Researcher: What surface does the binder cover on this target, the ribosomal protein S18-alanine N-acetyltransferase from Sneathiella? The starting design is a 63-residue minibinder.

Target sequence: MRLSHDYLTEETAAPVIAVLHQACFDPGWSEADFKSLLSVPGGLIQITSLDHAPIGFCFYRLVADEAEIITIGVLPEYRNRTVGARLLEKGQEKLAGLNIKTLFLEVSETNLSAQKLYENMGFSVTGRRKNYYTEAAEKVDALIMGKTLNSNNFH

Starting binder sequence: MSRIESLFRRFPAVYRLYKSLKASGSLRGGLSAKDEEAVRTAGRFKGMSPEDTEDILAFARSQ

Predicted complex (target, then binder):
Amino acid sequence: MRLSHDYLTEETAAPVIAVLHQACFDPGWSEADFKSLLSVPGGLIQITSLDHAPIGFCFYRLVADEAEIITIGVLPEYRNRTVGARLLEKGQEKLAGLNIKTLFLEVSETNLSAQKLYENMGFSVTGRRKNYYTEAAEKVDALIMGKTLNSNNFH
Amino acid sequence: MSRIESLFRRFPAVYRLYKSLKASGSLRGGLSAKDEEAVRTAGRFKGMSPEDTEDILAFARSQ
Repeated sequence: MRLSHDYLTEETAAPVIAVLHQACFDPGWSEADFKSLLSVPGGLIQITSLDHAPIGFCFYRLVADEAEIITIGVLPEYRNRTVGARLLEKGQEKLAGLNIKTLFLEVSETNLSAQKLYENMGFSVTGRRKNYYTEAAEKVDALIMGKTLNSNNFH
Repeated sequence: MSRIESLFRRFPAVYRLYKSLKASGSLRGGLSAKDEEAVRTAGRFKGMSPEDTEDILAFARSQ
């Protein structure tokens, strides 16, 4: 099976990412929400498809030579580490082509599987925000993870 | 640290959105309704209170 990846910056991408987000998260974000975020320059949507059917997404915010993953997901029916890892690898290739040097993300300290995935992809913890999120009525820390993108292209 | 600086440290996605608005020149001449809605949307997504969001907007308008 072959994955394909599309990279979109226009508000016309909002319907597809909203559908995917709502299938991955409760509550999901609306089409209007994504249109609002895309109206500000620096938003980049990645849509990953299997056999031309969208199955995953990532929304990046790009400023200067940095990017942040704002939200990322793979449909539950296709959720395994291979799809998520392949999505993010292709996203990093795109970002490096846009001269982004550092990619950041935030992850809940309790989300050990996502942390392991990011570590295996070369992210490392660069910070921690105490009591940053509320999950099930308890405060949890956010881990800030980062990766330098362009150094990997010279090995 | 000022209240705005503290809010930006707690909500980096909102901070980066603010930086995008600043870099694009959108803060000059006032903040458009579309730009305000983008900030409110990012704030909602990250659990920022409406009150804190309005403080960010007032700060952005003053720039």

Modeller: It covers a target helix bearing Asp33 and Leu37, loop residues including Trp29 and Val40, and strands bearing Val63, Glu66, Glu68 and Ile70. The binder's second and third helices make most of the contact, while its first reaches the target's Arg129. All structures and outcomes here are computed, not measured.

Researcher: What comes of phenylalanine in place of Ala13, in the binder's second helix?

Modeller: It is a poorer predicted binder than the start, with no reliable pose. Ala13 only grazes the target's Glu68 and Ile70, and there may be too little room for a ring.

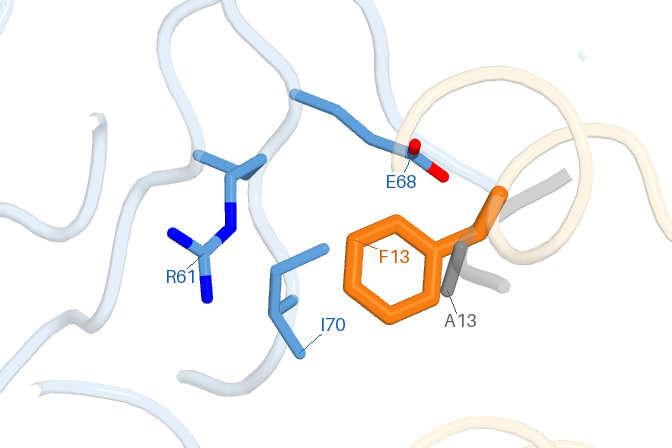
Phenylalanine in place of Ala13 near Arg61, Glu68 and Ile70, with the old side chain gray, the new one orange and target residues blue. Here and below, any dashes link polar atoms that lie close in one sampled model; a bond that most other predictions lack is treated as absent in the text.

Researcher: And histidine in place of Arg9, in the first helix?

Modeller: Predicted affinity is lower than for the start, and the binder's placement is uncertain. Arg9 makes a backbone hydrogen bond to the target's Arg129, which does not obviously explain the drop.

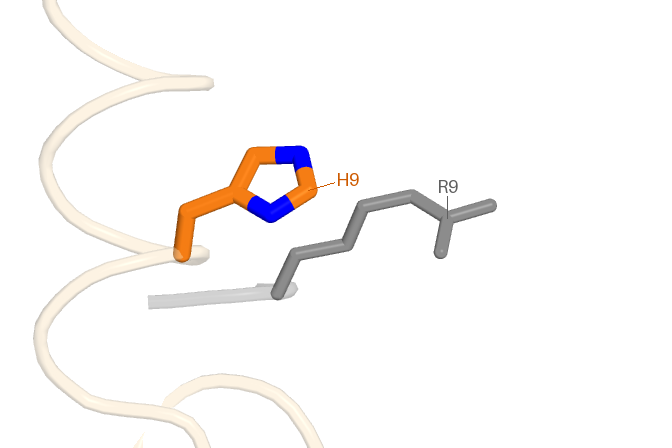
Histidine in place of Arg9, with no target residue close enough to be drawn.

Researcher: What about proline in place of Ala38, in the third helix?

Modeller: The modelled interaction gets weaker, and no pose can be trusted. Ala38 lightly brushes the target's Ser36, Leu37, Ser39 and Val40. Proline lacks the backbone NH that a helix uses for hydrogen bonding, so it may distort this stretch. The start remains the running best.

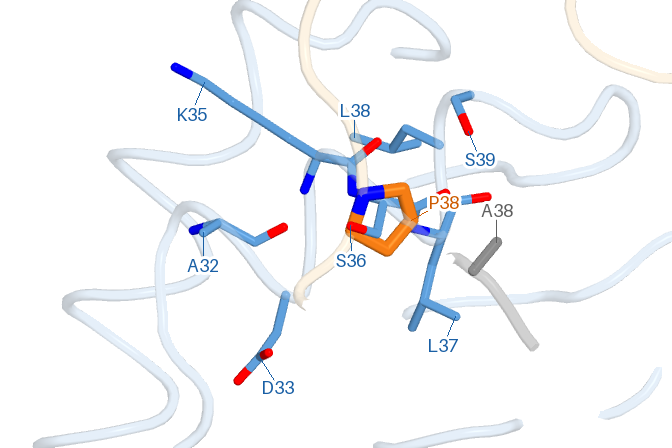
Proline in place of Ala38, laid onto the earlier pose beside target residues Ala32 through Ser39.

Researcher: How does methionine in place of Ala42, in the same helix, fare?

Modeller: The modelled interaction gets stronger, making this the running best. Alanine hardly reaches the target's Leu37, whereas methionine packs against Leu37, Arg61 and Ile70, probably filling a largely hydrophobic gap. The second helix adjusts too: the binder's Ser20 gains a hydrogen bond to Arg61 and contact with Val63, and Leu17 trades Val40 for Arg61. Its Lys19 and Ser24 lose Val63 and Pro41, respectively.

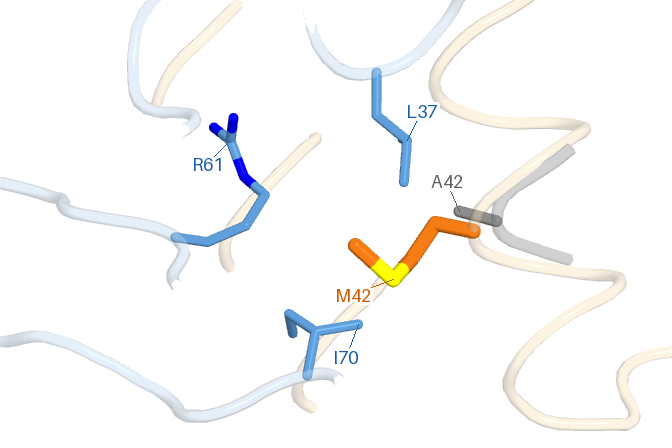
Methionine in place of Ala42, with the target's Leu37, Arg61 and Ile70.

Researcher: What does alanine in place of Lys34, also in the third helix, do?

Modeller: Predicted affinity is about level with the running best, so the mutation is not kept. Lysine only skims the target's Glu11, Ser39 and Val40, and alanine still skims Ser39 and Val40, so there seems little to lose.

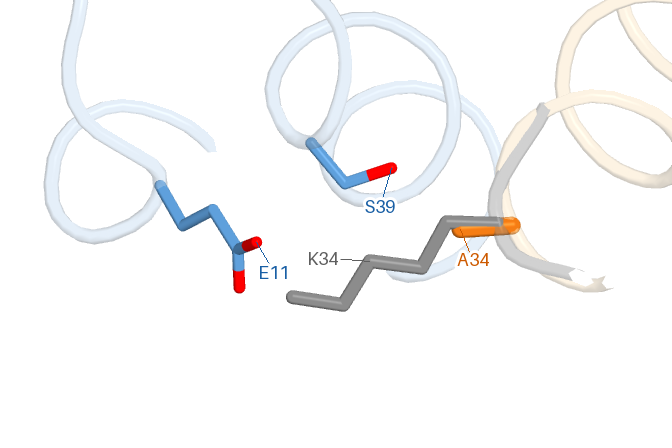
Alanine in place of Lys34, with the target's Glu11 and Ser39.

Researcher: And lysine in place of Arg10, in the first helix?

Modeller: The modelled interaction is essentially unchanged, and Arg10 stays. The positive charge is preserved, and a faint contact with the target's Tyr132 gives way to a faint one with Arg129.

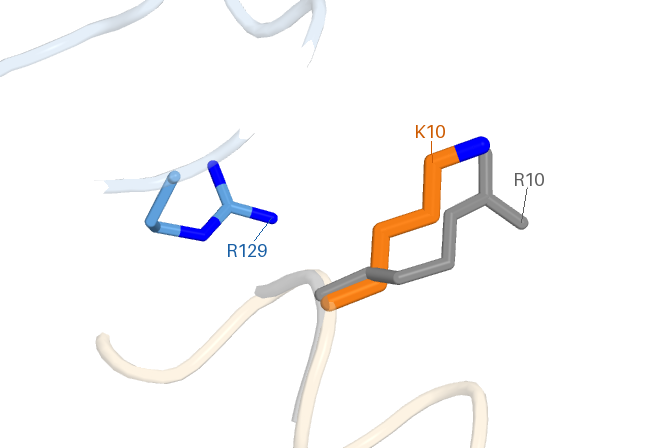
Lysine in place of Arg10, with the target's Arg129.

Researcher: What happens with valine in place of Arg16, in the second helix?

Modeller: This design is a better predicted binder and becomes the running best, with Met42 retained. Arginine's salt bridge to the target's Glu68 goes, and valine rests against Arg61 and Val63. Packing on these strands may be worth more than that bridge, particularly as it removes a positive charge near Arg61. The binder's Pro12, Leu17 and Lys19 also regain Glu106, Val40 and Val63, respectively, although Ser20, Ala38 and Thr41 give up contacts.

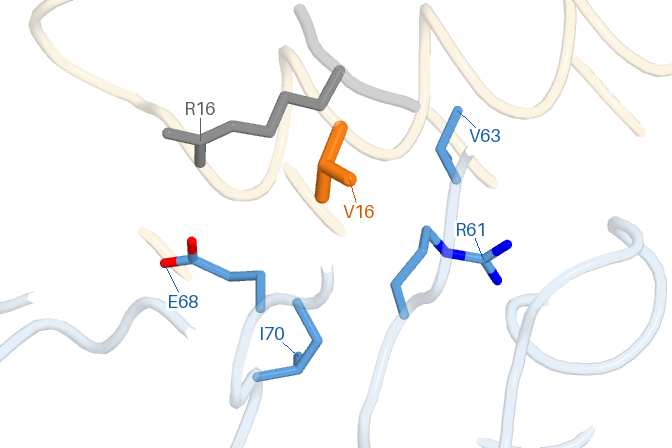
Valine in place of Arg16, with the target's Arg61, Val63, Glu68 and Ile70.

Researcher: How about asparagine in place of Phe45, in the third helix?

Modeller: Predicted affinity is far lower, with no dependable pose, so the running best stands. Phenylalanine lies against the target's Trp29, Asp33 and Leu37. A small polar amide is probably a poor cover for that mostly hydrophobic patch.

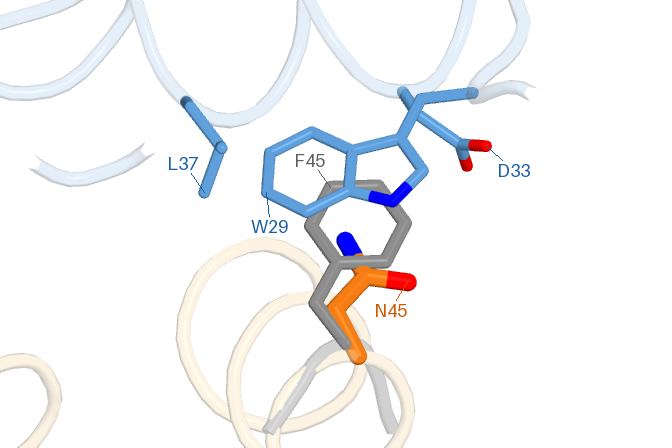
Asparagine in place of Phe45, laid onto the earlier pose beside the target's Trp29, Asp33 and Leu37.

Researcher: And leucine in place of Phe45?

Modeller: The modelled interaction gets much stronger, and Leu45 joins Val16 and Met42 in the running best. Leucine keeps the target's Trp29 and Asp33 but no longer reaches Leu37. The binder's Met42 now meets Trp29, and Thr41 packs against and hydrogen bonds to Ser36, while Ser24 comes away from Pro41. A more compact hydrophobic side chain may let its neighbours settle onto the target.

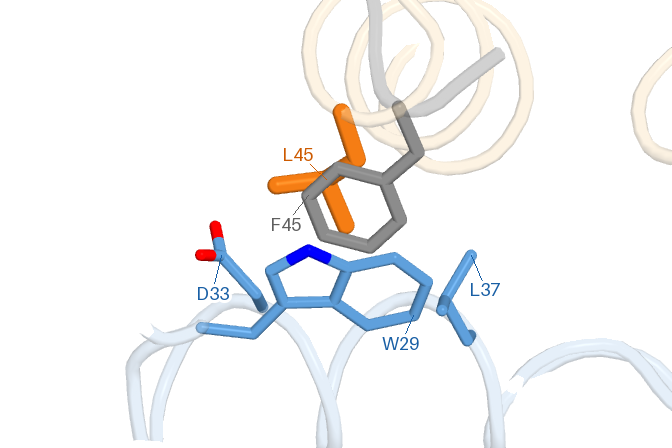
Leucine in place of Phe45, with the target's Trp29, Asp33 and Leu37.

Researcher: What follows from phenylalanine in place of Met42?

Modeller: It is a much poorer predicted binder, so Met42 stays. The ring retains the target's Leu37 and Ile70 but misses Trp29. The binder's Ala38 loses its backbone hydrogen bond to Ser36, Thr41 leaves Leu37 and Arg10 leaves Tyr132, though Ser24 recovers Pro41. A rigid ring apparently fits this space less well than flexible methionine.

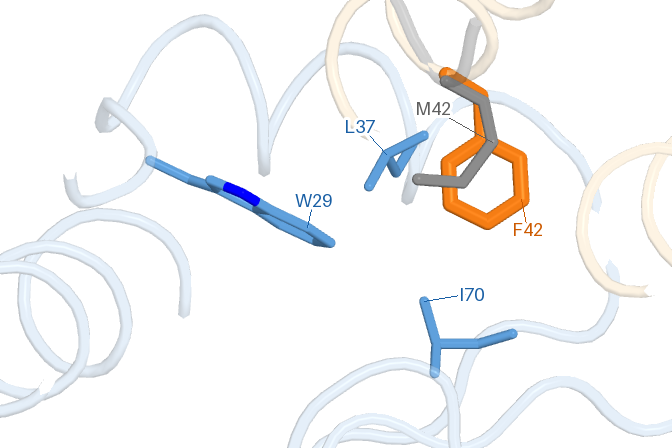
Phenylalanine in place of Met42, with the target's Trp29, Leu37 and Ile70.

Researcher: What about aspartate in place of Lys34?

Modeller: Predicted affinity hardly moves, and the running best keeps lysine. Packing against the target's Ser39 dwindles to a light touch. With both alanine and a reversed charge tolerated, this position seems to contribute little.

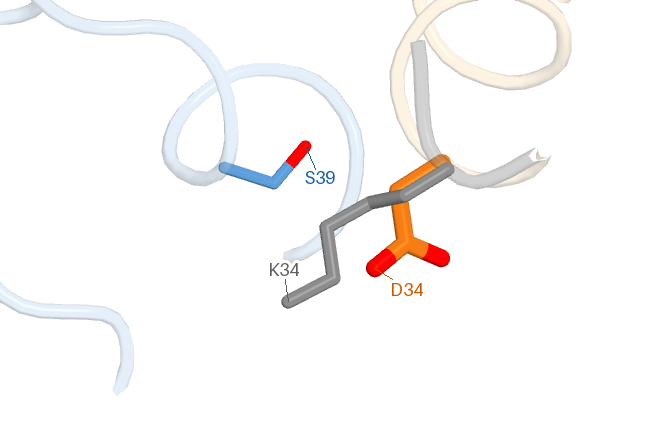
Aspartate in place of Lys34, with the target's Ser39.

Researcher: How does serine in place of Arg9 compare?

Modeller: It is a comparable predicted binder and is not carried forward. In the running best, Arg9 leans on the target's Arg129, bringing like charges together. Serine makes a backbone hydrogen bond to Arg129 instead, while the binder's Arg10 loses Tyr132. Relief of repulsion and loss of packing may cancel.

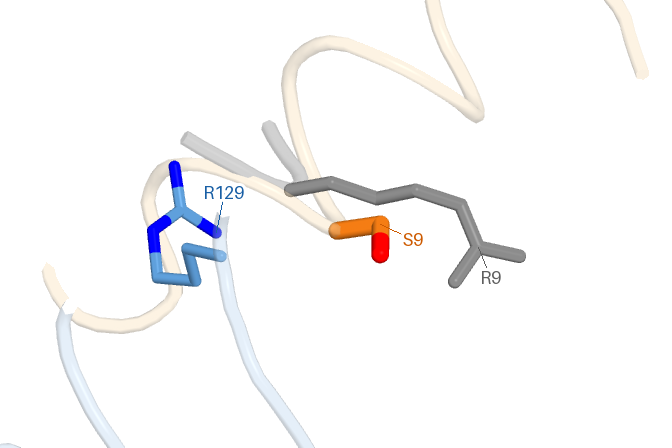
Serine in place of Arg9, with the target's Arg129.

Researcher: And tyrosine in place of Ser20, in the second helix?

Modeller: The modelled interaction gets much weaker, so Ser20 stays. Serine's hydrogen bond to the target's Arg61 disappears, and tyrosine lies against Val40 and Pro41. The binder's Leu21 loses Val40, Ala38 its bond to Ser36, and Met42 its contact with Trp29. The bulky ring plausibly disturbs the seating of both the second and third helices.

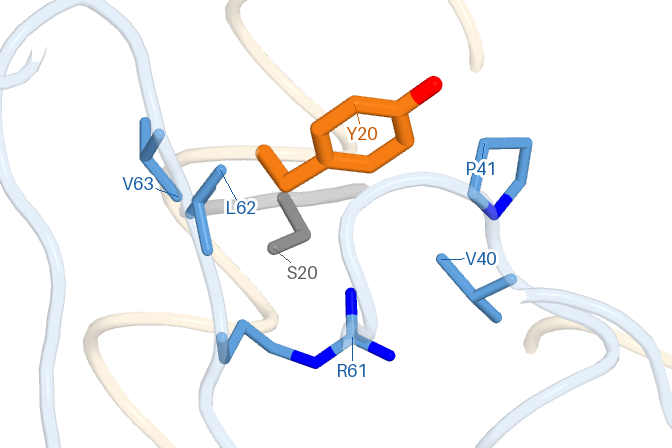
Tyrosine in place of Ser20, with the target's Val40, Pro41, Arg61, Leu62 and Val63.

Researcher: What does methionine in place of Leu45 give?

Modeller: Predicted affinity is far lower, and leucine is retained. Methionine keeps the target's Trp29 and Asp33 and adds Leu37, but the binder's Met42 loses Trp29. Phenylalanine gives the same pattern here, which suggests that a side chain long enough to reach Leu37 crowds Met42.

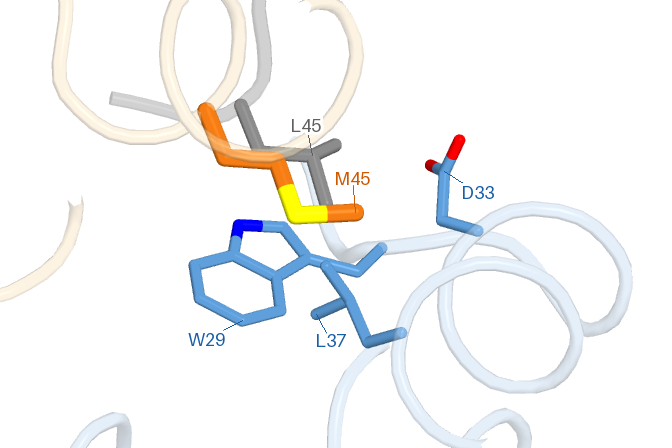
Methionine in place of Leu45, with the target's Trp29, Asp33 and Leu37.

Researcher: How about tyrosine in place of Arg9?

Modeller: The modelled interaction stays much the same, as does the running best. Tyrosine exchanges the contact with the target's Arg129 for a hydrogen bond to the backbone of Arg128, and the binder's Arg10 loses Tyr132. The contacts leave it unclear why serine and tyrosine are tolerated here while histidine, in the starting design, is not.

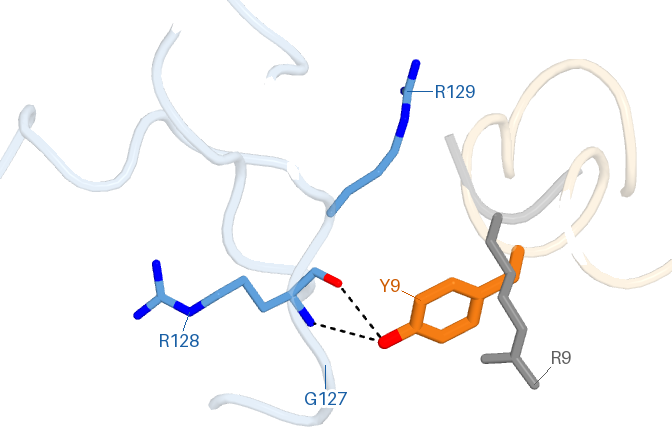
Tyrosine in place of Arg9, with the target's Gly127, Arg128 and Arg129.

Researcher: And lysine in place of Val16?

Modeller: Predicted affinity is similar, so valine stays. In the running best, valine packs against the target's Arg61 and Glu68. Lysine keeps both and adds Val63 and a salt bridge to Glu66, while the binder's Arg10 loses Tyr132. Positive charge is therefore tolerated, and what valine and lysine seem to offer over arginine is packing against Arg61.

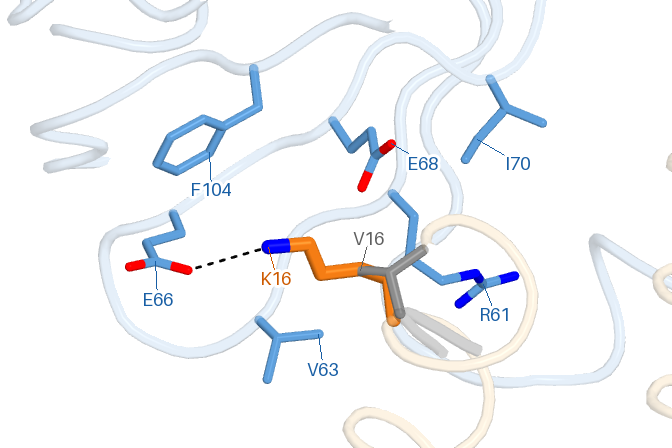
Lysine in place of Val16, with the target's Arg61, Val63, Glu66, Glu68, Ile70 and Phe104.

Researcher: Which design is best overall?

Modeller: The one with valine in place of Arg16, methionine in place of Ala42 and leucine in place of Phe45. It is a far better predicted binder than the start, and its interface is modelled with confidence.

Final binder sequence: MSRIESLFRRFPAVYVLYKSLKASGSLRGGLSAKDEEAVRTMGRLKGMSPEDTEDILAFARSQ

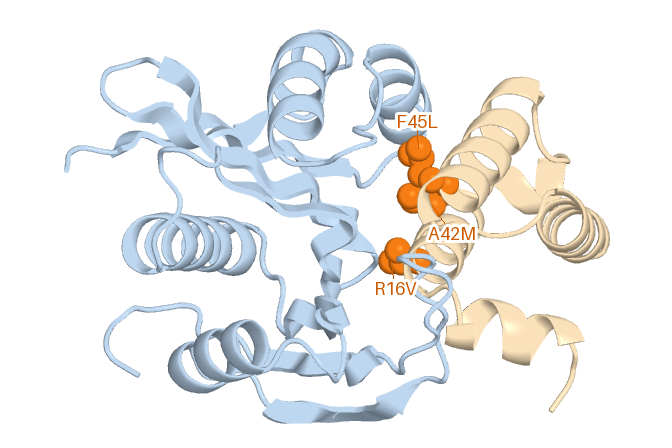
The whole final complex, with the target pale blue, the binder pale orange and the side chains that differ from the start as orange spheres.

Researcher: So what does this target want from a binder?

Modeller: The predictions favor closely fitting hydrophobic side chains on the third helix: flexible methionine at 42 against the target's Trp29, Leu37 and Ile70, and compact leucine at 45 against Trp29 and Asp33. On the second helix they favor valine or lysine at 16 packing against Arg61, and a small serine at 20 hydrogen bonding to it. Around these, the binder's Thr41 bonds to Ser36, Arg44 pairs with Asp33, Lys19 pairs with Glu66 and Lys46 bonds to the backbone of Ile70, though no mutation tests their worth.

Binder positions 10 and 34 accept the substitutions tried, and 9 accepts serine or tyrosine. The predictions argue against histidine at 9, aromatic rings at 13, 20 and 42, proline at 38, and asparagine or the longer methionine and phenylalanine at 45.